A phenylalanine in a loop, flanked by a glycine and a tyrosine, marked the site on our target, a PEGA domain-containing protein from an unclassified Streptomyces. The binder was a helical minibinder of 85 residues. All structures and effects on binding here are a prediction model's plausible guesses, and none was measured.

Target: MASASGTIVISRVPEAAFMAMAFKVRIDGVVAGKVRISSTVEFPVTPGMHRLQVTIGFYASIPVTIDVQPGGRYELTTGTGAYLDSFFRPKRYLVVAG

Starting binder: DESEKIFKEIKRKIENDELDKHEIGMEVYKALYERDEELLEELRELQKMAAKKAKSKDPKVRRKAKALKEALDLIAEDYEEELNQ

A model of the two together, with the target as the first chain:
């Protein structure tokens, strides 16, 4: 029940782009924290549907929706589209994917 | 210096009405490789150049320049926040 939170885990890839600046991690439209280059951060969340997005400046990832189960752990990777989508879509500038 | 080269190329793009905010934004963030007030000054010069182009008599240039100015303003806000940590 409500006592068993879930965890969203976000890892940011090791790339040169944006290296001096953190991505803002938005959960349900609210900045929950930041993730810096080559780092991993964890966010406890209540069970249920959560909408996850990363932003920096005007760049925003396509949001990912996660149905969080009590005690569940959901690992996602974030970075630029050039790094993560290098063979498919070079115009996606920020990505978060699980 | 790589940052100096990147800013010079961005200035050339703006002067020649190559105003794609997504491409310029990526180049700006690449040039902002560390926390340095001099890099903020370069960014502010880009903001001024975009604002000047936002007064263009060509509606296509004006629209793109306004979008670029707004994008650069957001980048500058984020960068100032990083400098003040």
């Amino acid at each position: 029940m409500a006592s068993a939170s879930g965890t969203i885990v976000i890892s940011r890839v090791p790339e040169a782009a944006f290296m001096a600046m953190a991505f803002k991690v938005r959960i349900d439209g609210v900045v929950a924290g930041k993730v810096r280059i080559s780092s991993t951060v964890e966010f406890p969340v209540t069970p249920g549907m959560h909408r996850l997005q990363v932003t920096i400046g005007f760049y925003a990832s396509i949001p990912v929706t996660i149905d969080v189960q009590p005690g569940g752990r959901y690992e996602l990777t974030t970075g630029t589209g050039a790094y993560l989508d290098s063979f498919f879509r070079p115009k996606r500038y920020l990505v978060v994917a699980g | 210096d790589e940052s100096e080269k990147i800013f010079k190329e961005i200035k050339r793009k703006i002067e020649n009405d190559e105003l794609d905010k997504h491409e310029i934004g990526m180049e700006v963030y690449k040039a902002l490789y560390e926390r340095d007030e001099e890099l903020l000054e370069e960014l502010r010069e880009l903001q001024k150049m975009a604002a000047k182009k936002a007064k263009s008599k060509d509606p296509k240039v004006r629209r793109k320049a306004k979008a670029l100015k707004e994008a650069l303003d957001l980048i500058a806000e984020d960068y100032e926040e990083e400098l003040n940590q």

Binder helices 2 and 4 met that phenylalanine, F58, and the target's nearby F18, M21, I56 and Y59. Acids on helix 4 faced the target's K24, K34 and R36. Each binder mutant was built on the best design so far, and only swaps that improved on it were kept.

E82R reversed the charge of a helix 4 glutamate that lay against target M21, hydrogen-bonded to the A22 backbone and paired with R36. With this swap, affinity was predicted to decrease. The binder could no longer be placed reliably, probably because a salt bridge had become a repulsion.

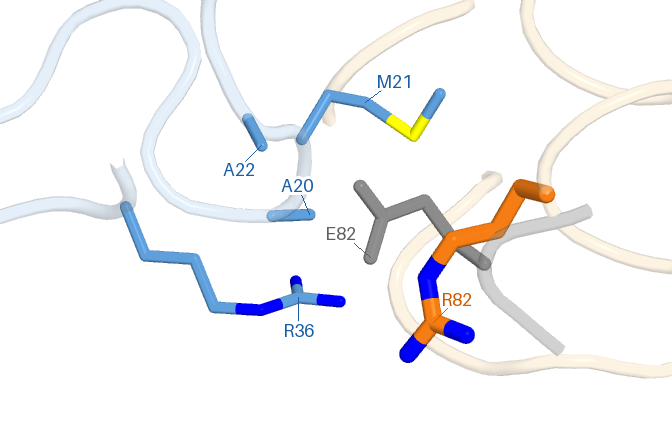
E82R near target M21, A22 and R36, with the old side chain gray, the new one orange and target residues blue. Each close-up shows one of several predicted models, with close polar atoms joined by dashes; the description keeps to bonds found in a majority of the models.

D20N, R35E and L74Y came together. Binder loop residue D20 had no lasting contact, its R35 sat near target R36, and its L74, on helix 4, rested on target G57 and F58. The takeaway was that predicted binding deteriorated sharply, with no trustworthy pose. Tyrosine may have crowded the target loop, though the swaps could not be separated.

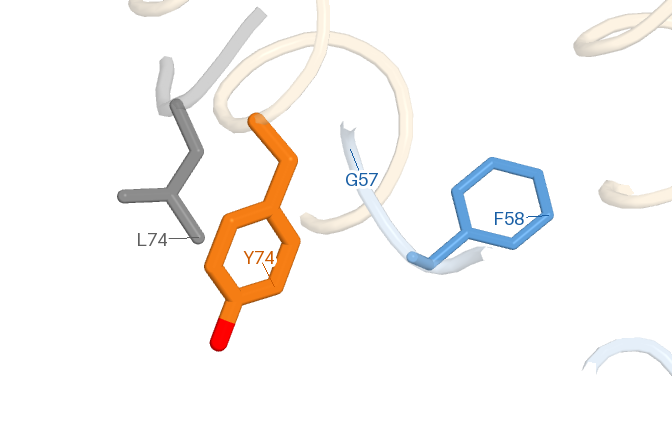
L74Y beside target G57 and F58.

Q85N shortened the binder's terminal residue, which grazed target K34 and R36. Against the best design so far, it was modelled as equivalent. Asparagine held no contact, suggesting those touches mattered little.

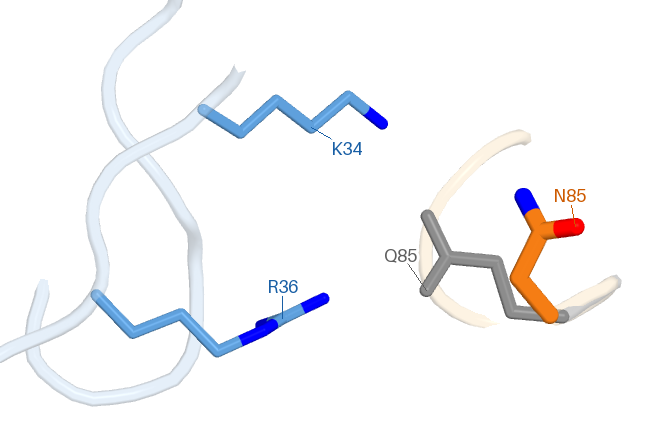
Q85N with target K34 and R36.

E34S replaced a loop glutamate that just reached target A20. Affinity was expected to stay put. Serine brushed the same alanine, so the charge seemed dispensable.

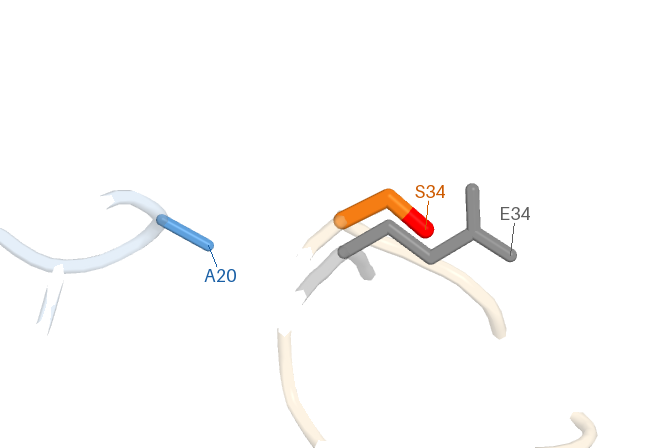
E34S next to target A20.

The next mutant combined K21F, G25W and D78Q. On helix 2, K21 leaned on target F58 and G25 skimmed target F58 and Y59. On helix 4, D78 paired with target K24 and hydrogen-bonded to the G57 backbone. The upshot was far poorer predicted binding, and no convincing complex emerged. Tryptophan may not have fitted, and glutamine could not preserve the salt bridge.

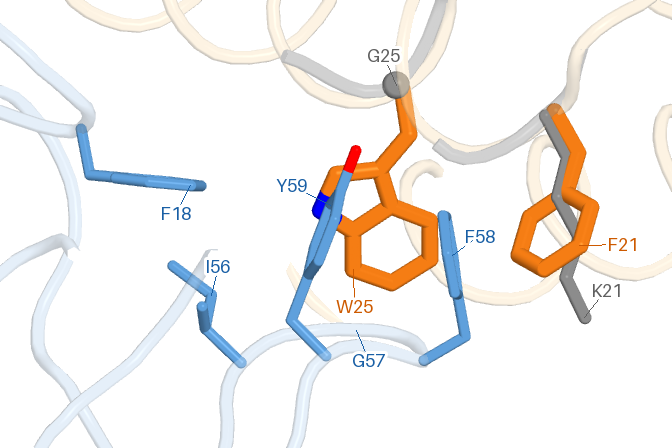
G25W and K21F near target F58 and Y59, with the mutant laid onto the earlier pose.

Y29F took the hydroxyl off a helix 2 tyrosine that nestled among target F18, M21, I56 and Y59 and hydrogen-bonded to the G57 backbone. Versus the best design so far, it was predicted to bind more strongly, and it was kept. The ring retained its nonpolar partners without that bond. Binder H22 stopped packing on target F58 and Y93, and binder M26 lost its backbone hydrogen bond to target Y59. Burying the hydroxyl in this greasy patch perhaps cost more than its bond repaid.

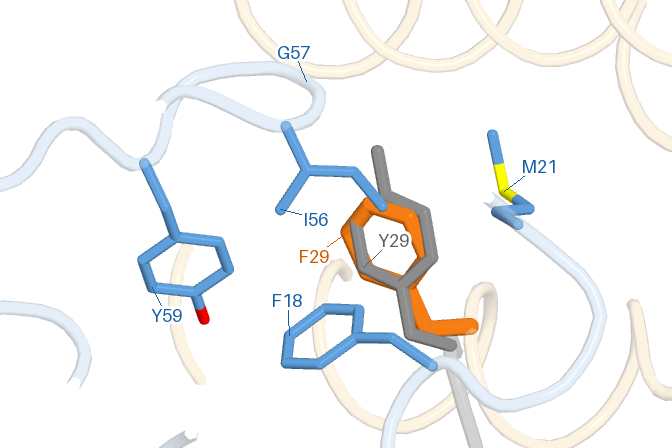
Y29F among target F18, M21, I56, G57 and Y59.

I6L, R35D and E82Q changed a helix 1 residue with no steady contact, the arginine near target R36, and the glutamate paired with R36. With these swaps, computed affinity hardly moved. Binder D35 grazed target A20, while binder Q82 stayed on target M21 and hydrogen-bonded to the A20 and A22 backbones. Removing a repulsion may have offset losing the salt bridge.

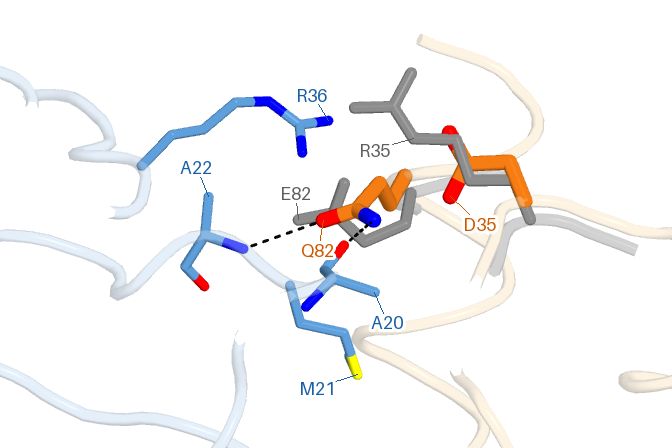
E82Q and R35D with target A20, M21, A22 and R36.

E82Q then came alone, neutralizing the partner of target R36. The takeaway was that predicted binding deteriorated. Glutamine lay against target M21 and A22 and kept the backbone bond. Binder M26, D78 and Q85 even gained contacts with target Y59, I56 and K34, respectively, but these apparently could not replace the charge pair.

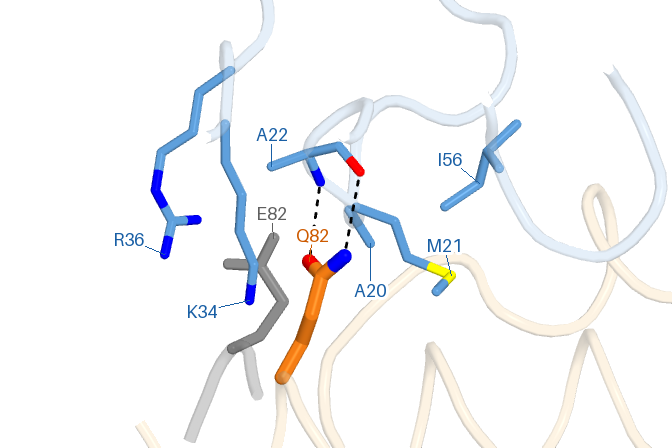
E82Q with target M21, A22, K34, R36 and I56.

L74T put a small polar side chain where leucine had covered target G57 and F58. Compared with the best design so far, it was modelled as weaker. Threonine still touched G57 but traded packing on F58 for a hydrogen bond to its backbone. That phenylalanine seemed to prefer a nonpolar neighbour.

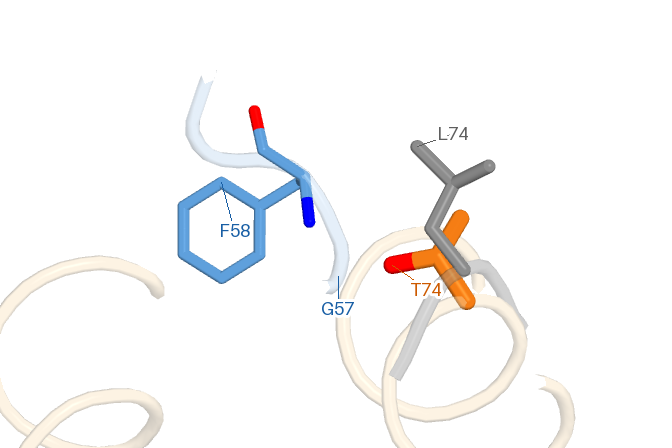
L74T against target G57 and F58.

G25V added a side chain where helix 2 only skimmed target F58. Affinity was expected to fall. Valine pressed on target F58 and Y59, and binder H22 regained contact with F58 while binder I75 lost it. The added bulk probably shifted how the target loop sat between the helices.

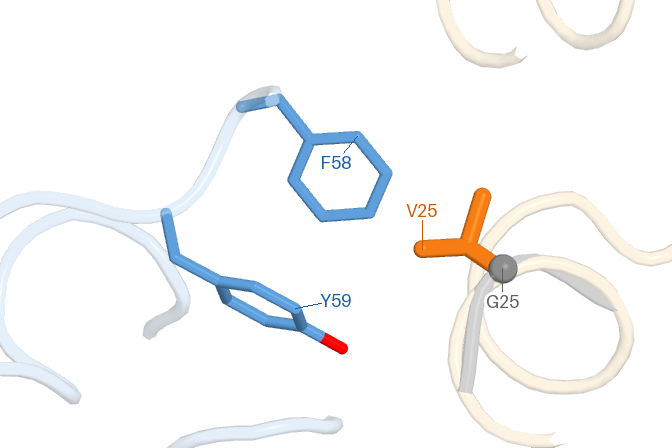
G25V beside target F58 and Y59, with the old binder laid onto the new pose.

K21M, L74P and E81D followed. The lysine had touched target F58, the leucine target G57 and F58, and the glutamate had paired with target K24 and K34. In sum, predicted binding improved greatly, and all three were carried forward. Methionine and proline kept their predecessors' partners, while aspartate paired only with K24. Binder H22 gained packing on target P90, and binder D78 on target K24. Methionine may have suited the aromatic ring better, and proline, usually awkward within a helix, may have allowed a closer fit. No swap was tested alone, so none can claim the credit.

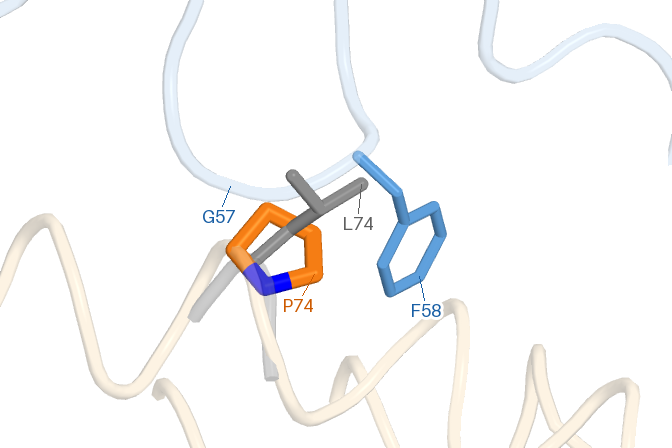
L74P at target G57 and F58, with the old binder laid onto the new pose.

Next came H22Q, F29Y and P74E. The helix 2 histidine lay on target F87 and P90 and bonded to the F87 backbone, the phenylalanine filled the nonpolar patch, and the proline met target G57 and F58. Against the best design so far, the mutant was computed to bind far more weakly. Glutamine kept the backbone bond and touched target F58 and P90, tyrosine bonded to G57 again, and glutamate reached only G57. Binder I75 left target F58, and binder D78 lost its G57 bond and its packing on target K24. The restored hydroxyl and new charge plausibly unsettled the fit around this loop.

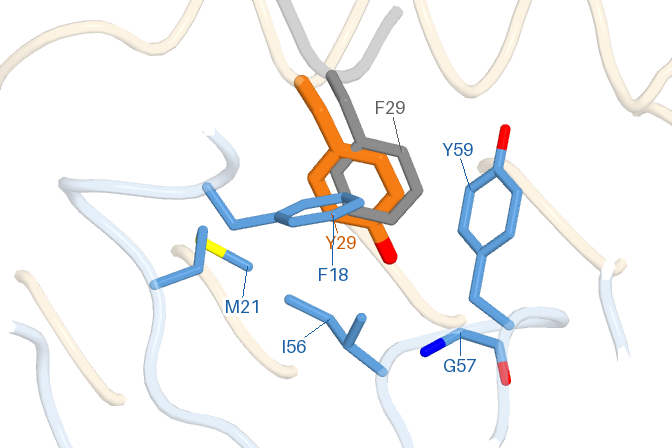
F29Y among target F18, M21, I56, G57 and Y59.

I6L, R35D and E82Q returned on the newer background, where binder I6 still had no steady contact and binder R35 and E82 still faced target R36. Predicted affinity stayed about level. Aspartate brushed target A20 and R36, and glutamine bonded to the target's A20 and A22 backbones and lay against its M21 and R36. Binder M26 lost target Y93. The two charge changes may again have cancelled.

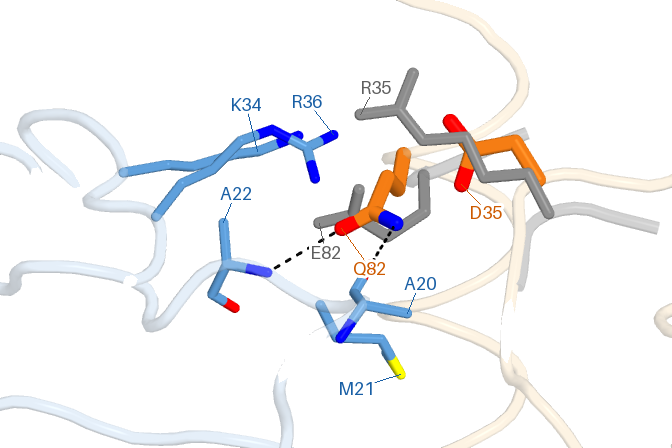
E82Q and R35D near target A20, M21, A22, K34 and R36.

F29Y, P74K and Q85N altered the ring in the nonpolar patch, the proline on target G57 and F58, and a glutamine now hydrogen-bonded to target R36. The takeaway was a large loss of predicted binding. Tyrosine bonded to the G57 backbone, lysine kept both of proline's partners, and asparagine made no lasting contact. Target K24 lost its packing with binder D78 and its salt bridge with binder D81. Restoring the hydroxyl while removing the proline may again have disturbed helix 4.

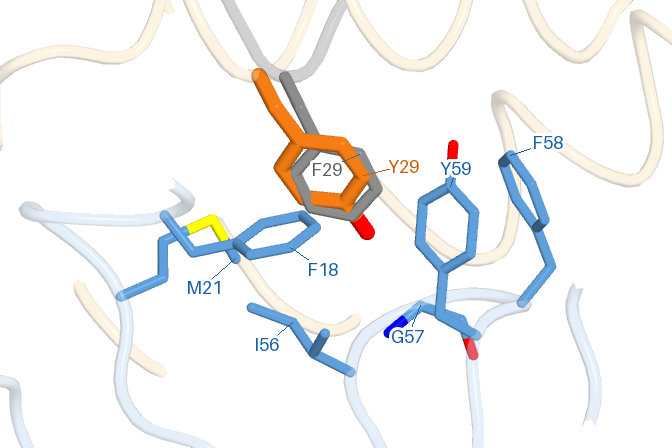
F29Y with target F18, M21, I56, G57, F58 and Y59.

L32Q, D81N and E82L changed a loop leucine that grazed target A20 and M21, along with the acids paired with target K24 and R36. Relative to the best design so far, modelled binding was much weaker. The pose was too uncertain to read, but removing both charges was a likely cause.

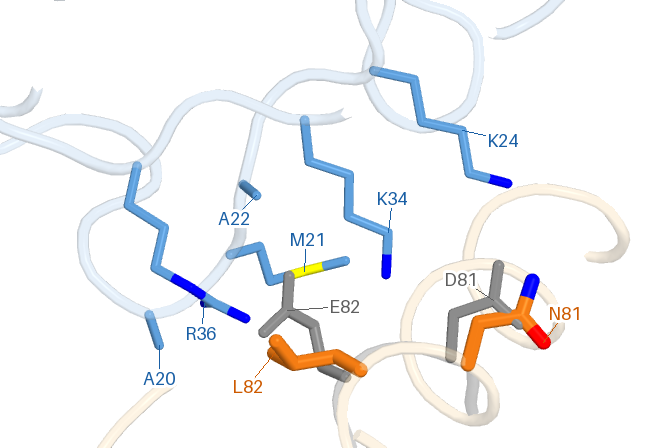
E82L and D81N near target M21, K24, K34 and R36, with the mutant laid onto the earlier pose.

E34H, D78K and Q85T replaced the glutamate skimming target A20, the aspartate holding target K24 and G57, and the glutamine bonded to target R36. With these swaps, affinity was predicted to drop steeply. The binder found no dependable placement, perhaps chiefly because a lysine now faced target K24.

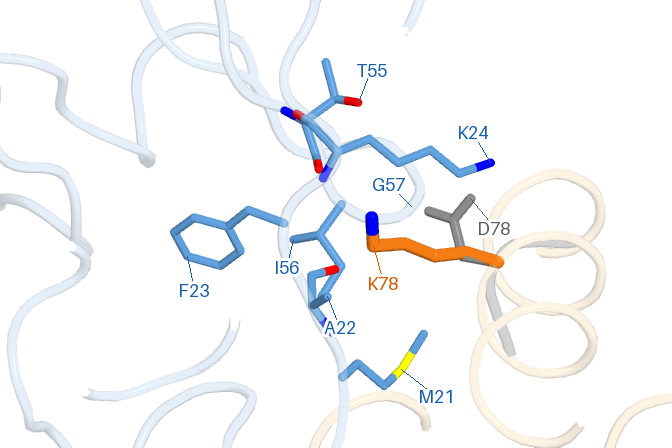
D78K near target K24, I56 and G57, with the mutant laid onto the earlier pose.

The best design overall carried K21M, Y29F, L74P and E81D. It was predicted to bind far better than the start, with a confidently modelled interface.

Final binder: DESEKIFKEIKRKIENDELDMHEIGMEVFKALYERDEELLEELRELQKMAAKKAKSKDPKVRRKAKALKEALDPIAEDYEDELNQ

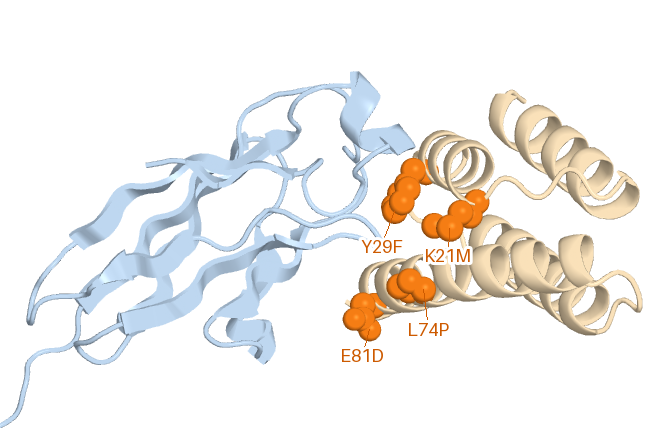
The final complex, with the target pale blue, the binder pale orange and side chains that differ from the start as orange spheres.

The predictions favored a close nonpolar fit bordered by acids. Binder position 29 preferred phenylalanine to tyrosine against the target's F18, M21, I56 and Y59. Target F58 was best served by binder M21, A71, P74 and I75, with glycine left at 25, although the methionine and proline were supported only jointly with E81D. Binder H22 held target F87 and P90, and binder M26 covered target Y59 and Y93.

On helix 4, the predictions favored acids at 78 and 81 for target K24, and at 82 for target R36, with the cleanest evidence at 82. They argued against reversing those charges or removing them without compensation, adding bulk at 25, and placing polar or charged side chains at 74.